# Refining a nanobody against Vibrio TusB

A phenylalanine on one strand of TusB, a protein from Vibrio, marks the site studied here. Leucines and an isoleucine extend it into a hydrophobic patch, bordered by polar loops and charged helical residues. The binder was a 117-residue nanobody. Every structure and binding outcome below was predicted by computer rather than measured.

Target sequence: MLHIIQSQQAIKKALFYIVSSDTILLIEDGVYCASQNHEFYQMVSGKNVFALAEDIDARGLRPYTGNDICCIDYSGFVDLTAKNIASMTWV

Starting nanobody: QVQLQESGGGLVQPGGSLRLSCAASGFTFDIRYERWYRQAPGEEREFVAFISRRTGEANYADSVKGRFTISRDNGKNTLYLQMNSLKPEDTAVYFCVAYDLGLIASWGQGTQVTVSS

Backbone model:
Amino acid sequence: MLHIIQSQQAIKKALFYIVSSDTILLIEDGVYCASQNHEFYQMVSGKNVFALAEDIDARGLRPYTGNDICCIDYSGFVDLTAKNIASMTWV
Amino acid sequence: QVQLQESGGGLVQPGGSLRLSCAASGFTFDIRYERWYRQAPGEEREFVAFISRRTGEANYADSVKGRFTISRDNGKNTLYLQMNSLKPEDTAVYFCVAYDLGLIASWGQGTQVTVSS
């Protein structure tokens, strides 16, 4: 299952429902969790975690982004939503 | 799901090298991203490396950077992990993971790497 995390605090709720085979996509303010300096980084580190590159770059987070965070572009993300893929969004 | 099959694990002395392979098969090959993880007994799964199929960009865990190289052969549809300067701390089961268009993860079965003097 894909879990879309739209805010920093949303990861705390989502973790109760994320299993080891699930994927995490950080978007909007959720991308702050990708920063090694953020208090919630340890909640996503080592998991199947991705972040929207446009949101990372818009916030200047690229130099602080953990090595395990795979950044993807916006066009790829748009295609995923158009394919009617099962996901859960956490706000 | 895509079927993944790892190979190339084994027993090696410290300072040695291994190359792991991960072959992908199935009717749907819209794989966008790939990762290697490892897991030692009694420990949590640890990130090793990832690669983007679209850009070829790769990244590594700090503990393996400079020693391990992730790569792919598009013609063989195979992911590789070249592991050099191996240490006892690298002992683990190594898993490949592929992510399709929906970012849905498909996992391999794992291959054991043991680094022992």

Residues are numbered sequentially along each chain, without an antibody numbering scheme. Both chains have an F50, so their ownership matters. Each step made a replacement in the nanobody and was compared with the working design, the best found up to then.

## 1. R54S

R54S, in CDR2, left predicted affinity about the same. The arginine had only grazed target D73, and serine made no steady contact. So marginal an interaction apparently contributed little, and the working design kept R54.

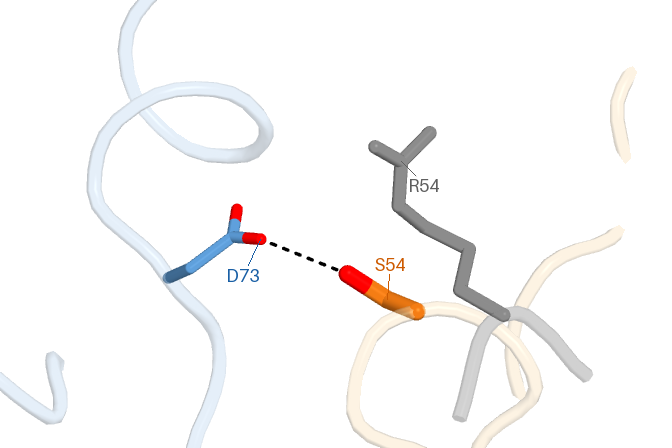
R54S near target D73, with the old side chain in gray, the new one in orange and target residues in blue. Each close-up shows one of several predicted models, with close polar atoms joined by dashes; the discussion ignores those that don't recur across predictions.

## 2. R35I

With R35I, in CDR1, the nanobody was predicted to bind far more weakly. Arginine had hydrogen-bonded to the backbone of target K47, V49 and D68 while resting against N48. The variant could not be placed confidently on the target. An isoleucine side chain has neither the reach nor the hydrogen-bond donors to serve those backbone groups, which probably explains the loss. R35 stayed.

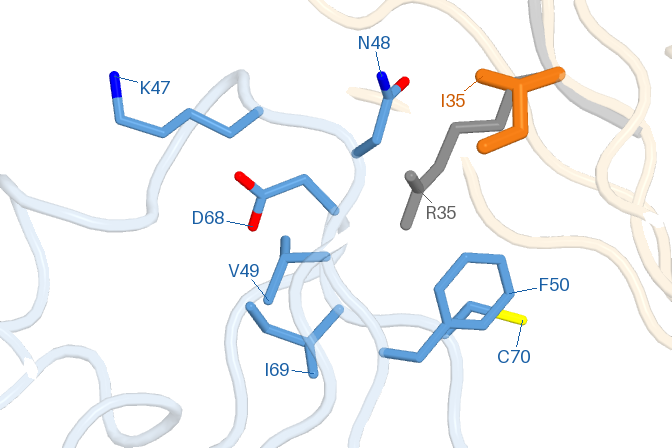
R35I laid onto the earlier design's pose, with target K47, N48, V49, F50, D68, I69 and C70.

## 3. G102I

G102I, in CDR3, sharply lowered predicted affinity. Glycine had lightly touched target L2, L80 and I85, and the variant had no reliable pose. Hydrophobic neighbours do not guarantee room for a side chain, and the loop may also need glycine's backbone freedom. The replacement was dropped.

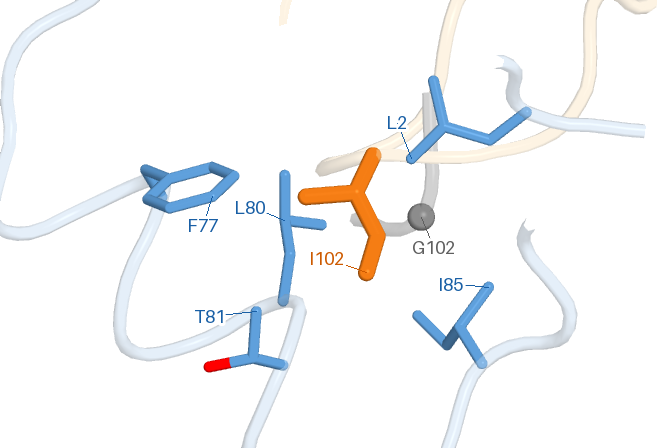
G102I laid onto the earlier design's pose, with target L2, F77, L80, T81 and I85.

## 4. L103M

The CDR3 replacement L103M was predicted to destabilize the complex severely. Leucine had nestled against target L2, T23, F50 and L80, with its backbone hydrogen-bonded to T23. With methionine, the binding geometry became uncertain. Both residues are hydrophobic, so leucine's compact, branched shape seems to matter. It was retained.

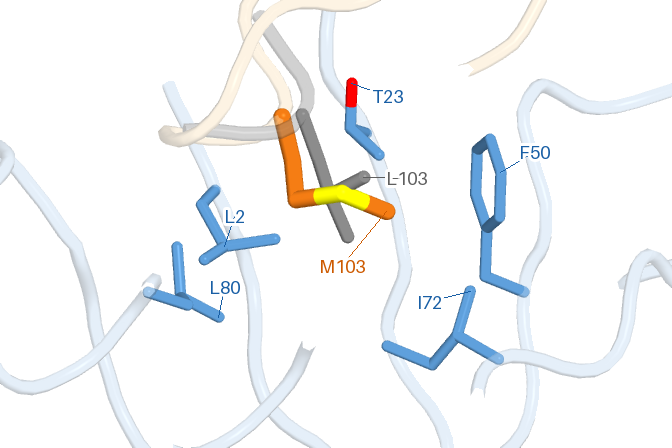
L103M with target L2, T23, F50, I72 and L80.

## 5. L103N

Predicted affinity was much lower with L103N, and again no dependable pose emerged. Asparagine roughly resembles leucine in shape, but it would bring a polar amide to the largely nonpolar patch around target L2, F50 and L80. The position appears to need hydrophobicity as well as fit, and the working design was unchanged.

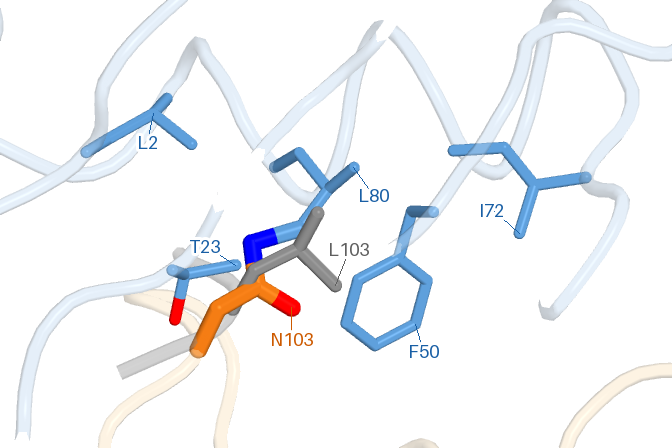
L103N with target L2, T23, F50, I72 and L80.

## 6. L101A

The nanobody carrying L101A, in CDR3, was predicted to bind more tightly. Leucine had leaned on target K83, whereas alanine only brushed G76, D79, L80 and K83. Binder D30 gained a salt bridge to K83 and binder N59 a hydrogen bond to the backbone of target N67, although L103 lost its packing against target L80. Trimming the side chain may have freed the lysine to meet a charged partner. L101A entered the working design.

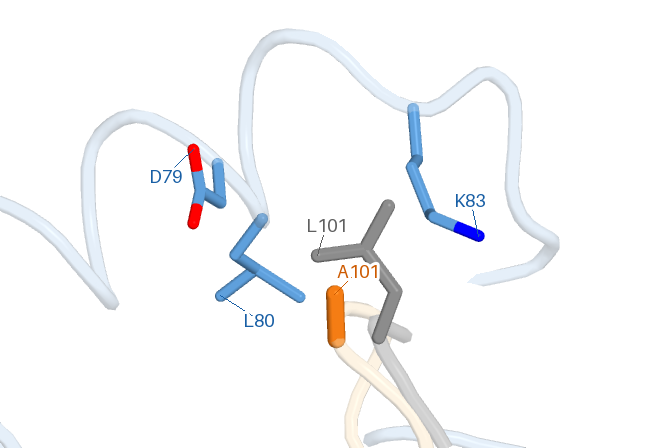
L101A with target D79, L80 and K83.

## 7. A58T

A58T, in CDR2, was predicted to weaken binding greatly. Neither residue made steady contact with the target. Binder Y33 lost its packing on target C70 and binder F50 on I69, while binder R35 and R54 picked up target C70 and S75, respectively. The effect was presumably indirect, but these shifts do not clearly explain its size. Alanine was kept.

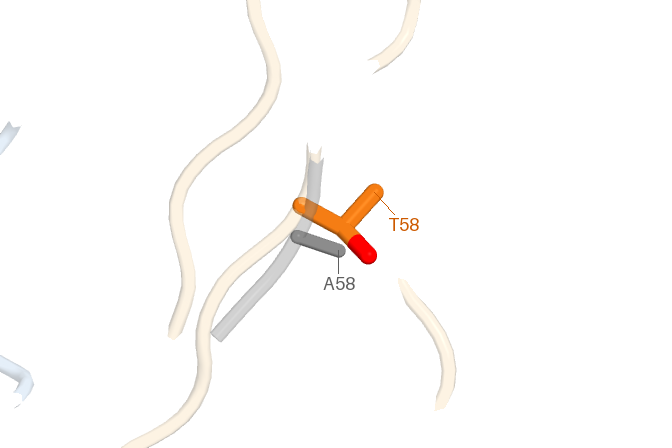
A58T, with no target residue close enough to be drawn.

## 8. S52T

Replacing another CDR2 residue, S52T, raised predicted affinity. Serine had no steady target contact, while threonine just reached C70. Binder L103 regained target L80, and N59 gave up its hydrogen bond to the backbone of target N67. The added methyl group may improve the local fit, though so light a touch is an incomplete explanation. S52T was carried forward with L101A.

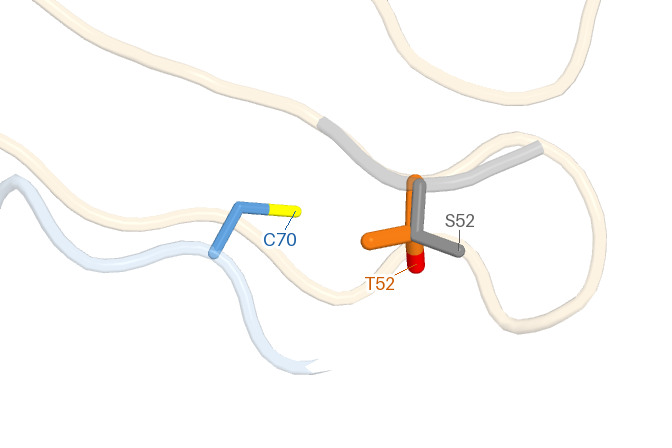
S52T with target C70.

## 9. L103Y

L103Y was predicted to bind much more weakly. Tyrosine preserved the contacts with target L2, T23, F50 and L80, including the hydrogen bond to T23. It traded L25 for I72 and added a hydrogen bond to the backbone of G76. The new interactions did not translate into a better outcome. Together with methionine and asparagine, this suggests a pocket closely matched to leucine, which remained.

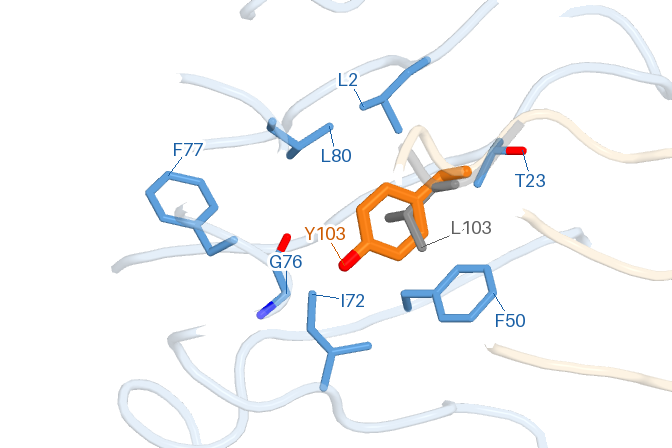
L103Y with target L2, T23, F50, I72, G76, F77 and L80.

## 10. A105P

A105P, in CDR3, was predicted to stabilize the complex. Alanine had skimmed target S21 and T23, and proline also skimmed N48. Binder A101 now packed against target K83, while hydrogen bonds from binder R35 to the target K47 backbone and from binder Y37 to target N48 disappeared. The contacts alone do not explain the gain, but proline restricts the backbone and may hold CDR3 in a suitable shape. A105P joined the working design.

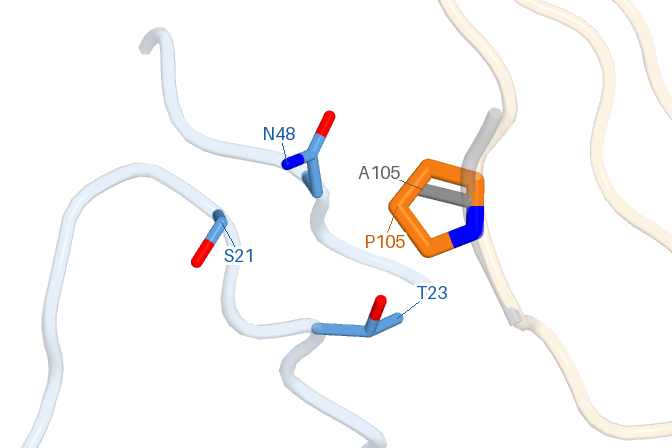
A105P with target S21, T23 and N48.

## 11. G102F

Predicted affinity fell steeply with G102F. Where glycine had sat lightly by target L2, L80, K83 and I85, phenylalanine pressed against D79 and L80. Target K83 lost both its salt bridge with binder D30 and its packing with A101, and the bridge between binder E57 and target R62 also broke. New contacts from binder Y37 to target N48 and from L103 to target I72 did not compensate. The ring probably disturbed how the loop met the helix, and glycine stayed.

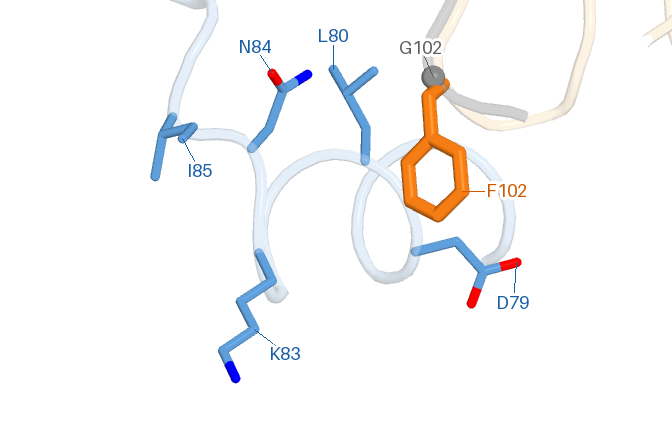
G102F with target D79, L80, K83, N84 and I85.

## 12. G102L

G102L also lowered predicted affinity, though less drastically. Leucine packed against target K83 and I85, and binder Y37 and R45 gained hydrogen bonds to target N48 and the S20 backbone, respectively. Once more, binder D30 and A101 lost their hold on K83. All the bulky residues tried here fared worse than glycine, consistent with tight space or a need for flexibility. The replacement was set aside.

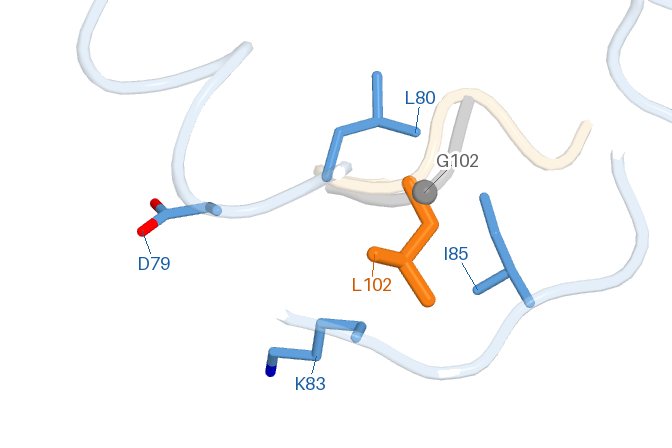
G102L with target D79, L80, K83 and I85.

## 13. Y33I

In CDR1, Y33I was predicted to destabilize the complex greatly. Tyrosine had spanned target F50, C70 and I72, but isoleucine reached only F50 and C70. Salt bridges from binder R32 to target D79 and from E57 to target R62 vanished, as did L103's contact with target L2, although binder Y37 and N59 gained hydrogen bonds. A broad ring seems to cover this patch better than a short aliphatic side chain. Y33 was retained.

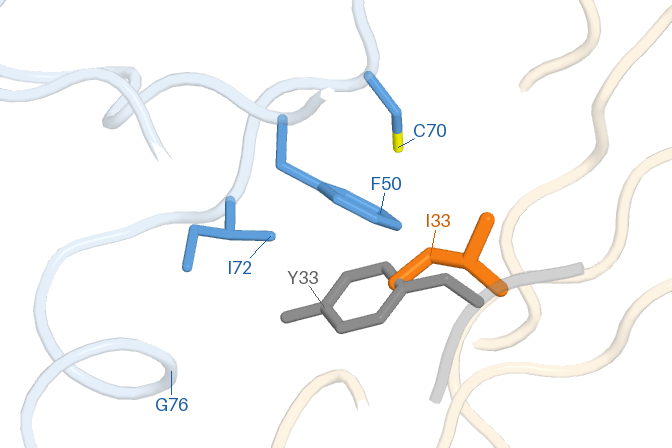
Y33I with target F50, C70, I72 and G76.

## 14. Y33E

The Y33E variant was predicted to bind far more weakly. Glutamate likewise kept target F50 and C70 but missed I72. Binder L103 shifted from target L2 to I72, binder F50 left target D68, and E57 lost its salt bridge. Charge beside a hydrophobic patch may be costly, but since isoleucine also fared badly, the missing ring is the likelier shared cause. The working design was unchanged.

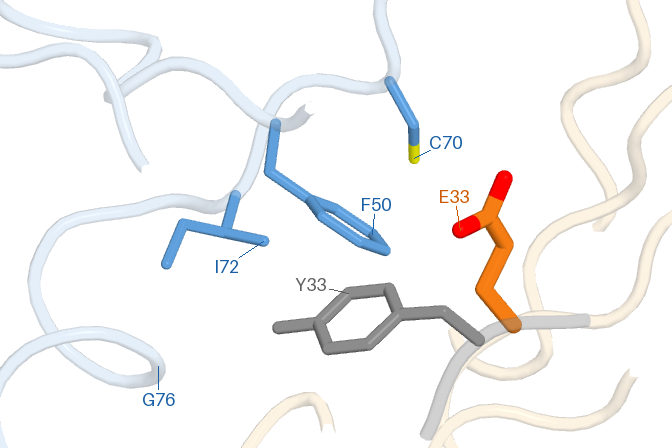
Y33E with target F50, C70, I72 and G76.

## 15. E57F

E57F, in CDR2, made no appreciable difference to predicted affinity. Glutamate's salt bridge with target R62 was removed, and phenylalanine found no steady partner. The bridge therefore appears dispensable, so its loss probably does not explain the earlier setbacks. E57 stayed.

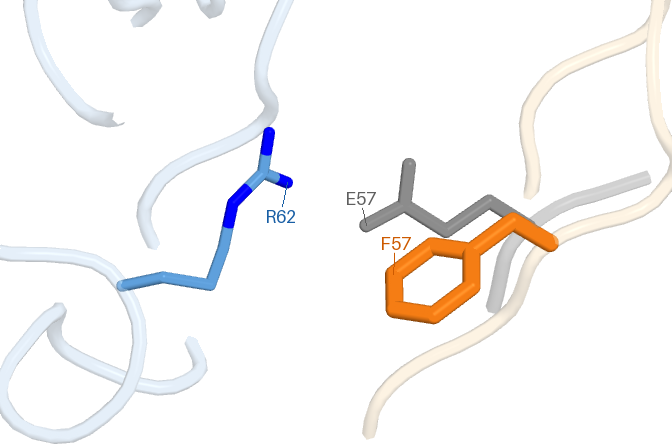
E57F with target R62.

## 16. T52D

A large drop in predicted affinity followed T52D. Threonine had lightly touched target C70 and C71, whereas aspartate had no steady contact. Binder F50 lost target D68 and E57 lost its bridge, despite hydrogen bonds gained by binder Y37 and N59. Since serine had been tolerated without steady contact, the negative charge is a plausible culprit. Threonine was kept.

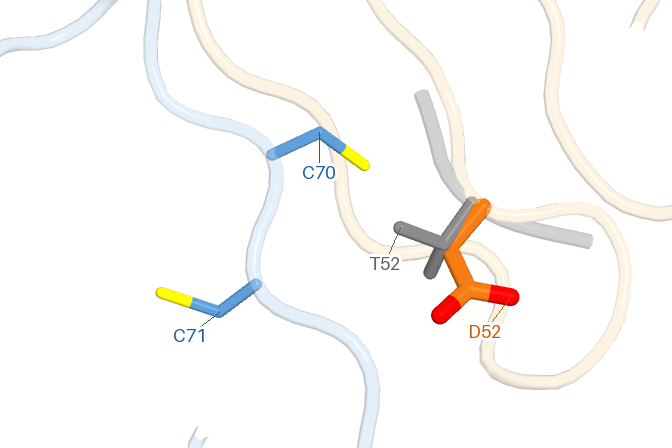
T52D with target C70 and C71.

## 17. F50Q

With F50Q, in the nanobody's CDR2, predicted affinity was lower. The ring had lain across target D68, I69 and C70, and glutamine retained only C70. Binder N59 lost its packing on target N67 and E57 its bridge, while R35 recovered its hydrogen bond to the target K47 backbone. A flat aromatic face likely covers this stretch better than a flexible amide. The replacement was not adopted.

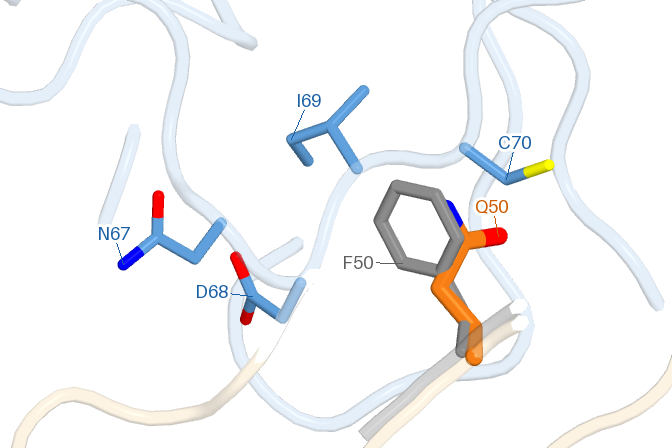
Binder F50Q with target N67, D68, I69 and C70.

## The resulting design

The best design combined S52T, L101A and A105P. It was predicted to bind far more tightly than the starting nanobody, with a confidently modelled interface.

Final nanobody: QVQLQESGGGLVQPGGSLRLSCAASGFTFDIRYERWYRQAPGEEREFVAFITRRTGEANYADSVKGRFTISRDNGKNTLYLQMNSLKPEDTAVYFCVAYDAGLIPSWGQGTQVTVSS

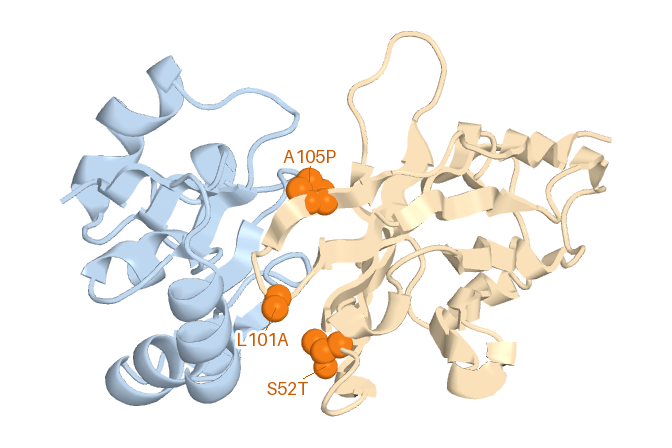
The whole final complex, with TusB in pale blue, the nanobody in pale orange and the side chains that differ from the start as orange spheres.

## What TusB wants from a binder

The predictions favor closely fitted coverage around target F50. Binder L103 supplies a branched hydrophobe against target L2, T23, L25, F50 and L80, while Y33 spreads an aromatic ring over target F50, C70 and I72. Binder F50 covers target D68 to C70, and R35 provides long-reaching donors for the backbone of target V49 and D68. Binder Y37, F47, N59, Y60, D62 and Y99 also contact the site, but were not varied.

Around these anchors, the predictions favor small or constrained binder residues: threonine at 52, alanine at 58 and 101, glycine at 102 and proline at 105. Binder D30 pairing with target K83 accompanied an improvement but was never tested alone, while positions 54 and 57 tolerated the replacements tried. The modelled outcomes argue against bulk at 102, negative charge at 52, removing the rings at 33 and 50, and exchanging R35 or L103, even when a replacement offers new contacts.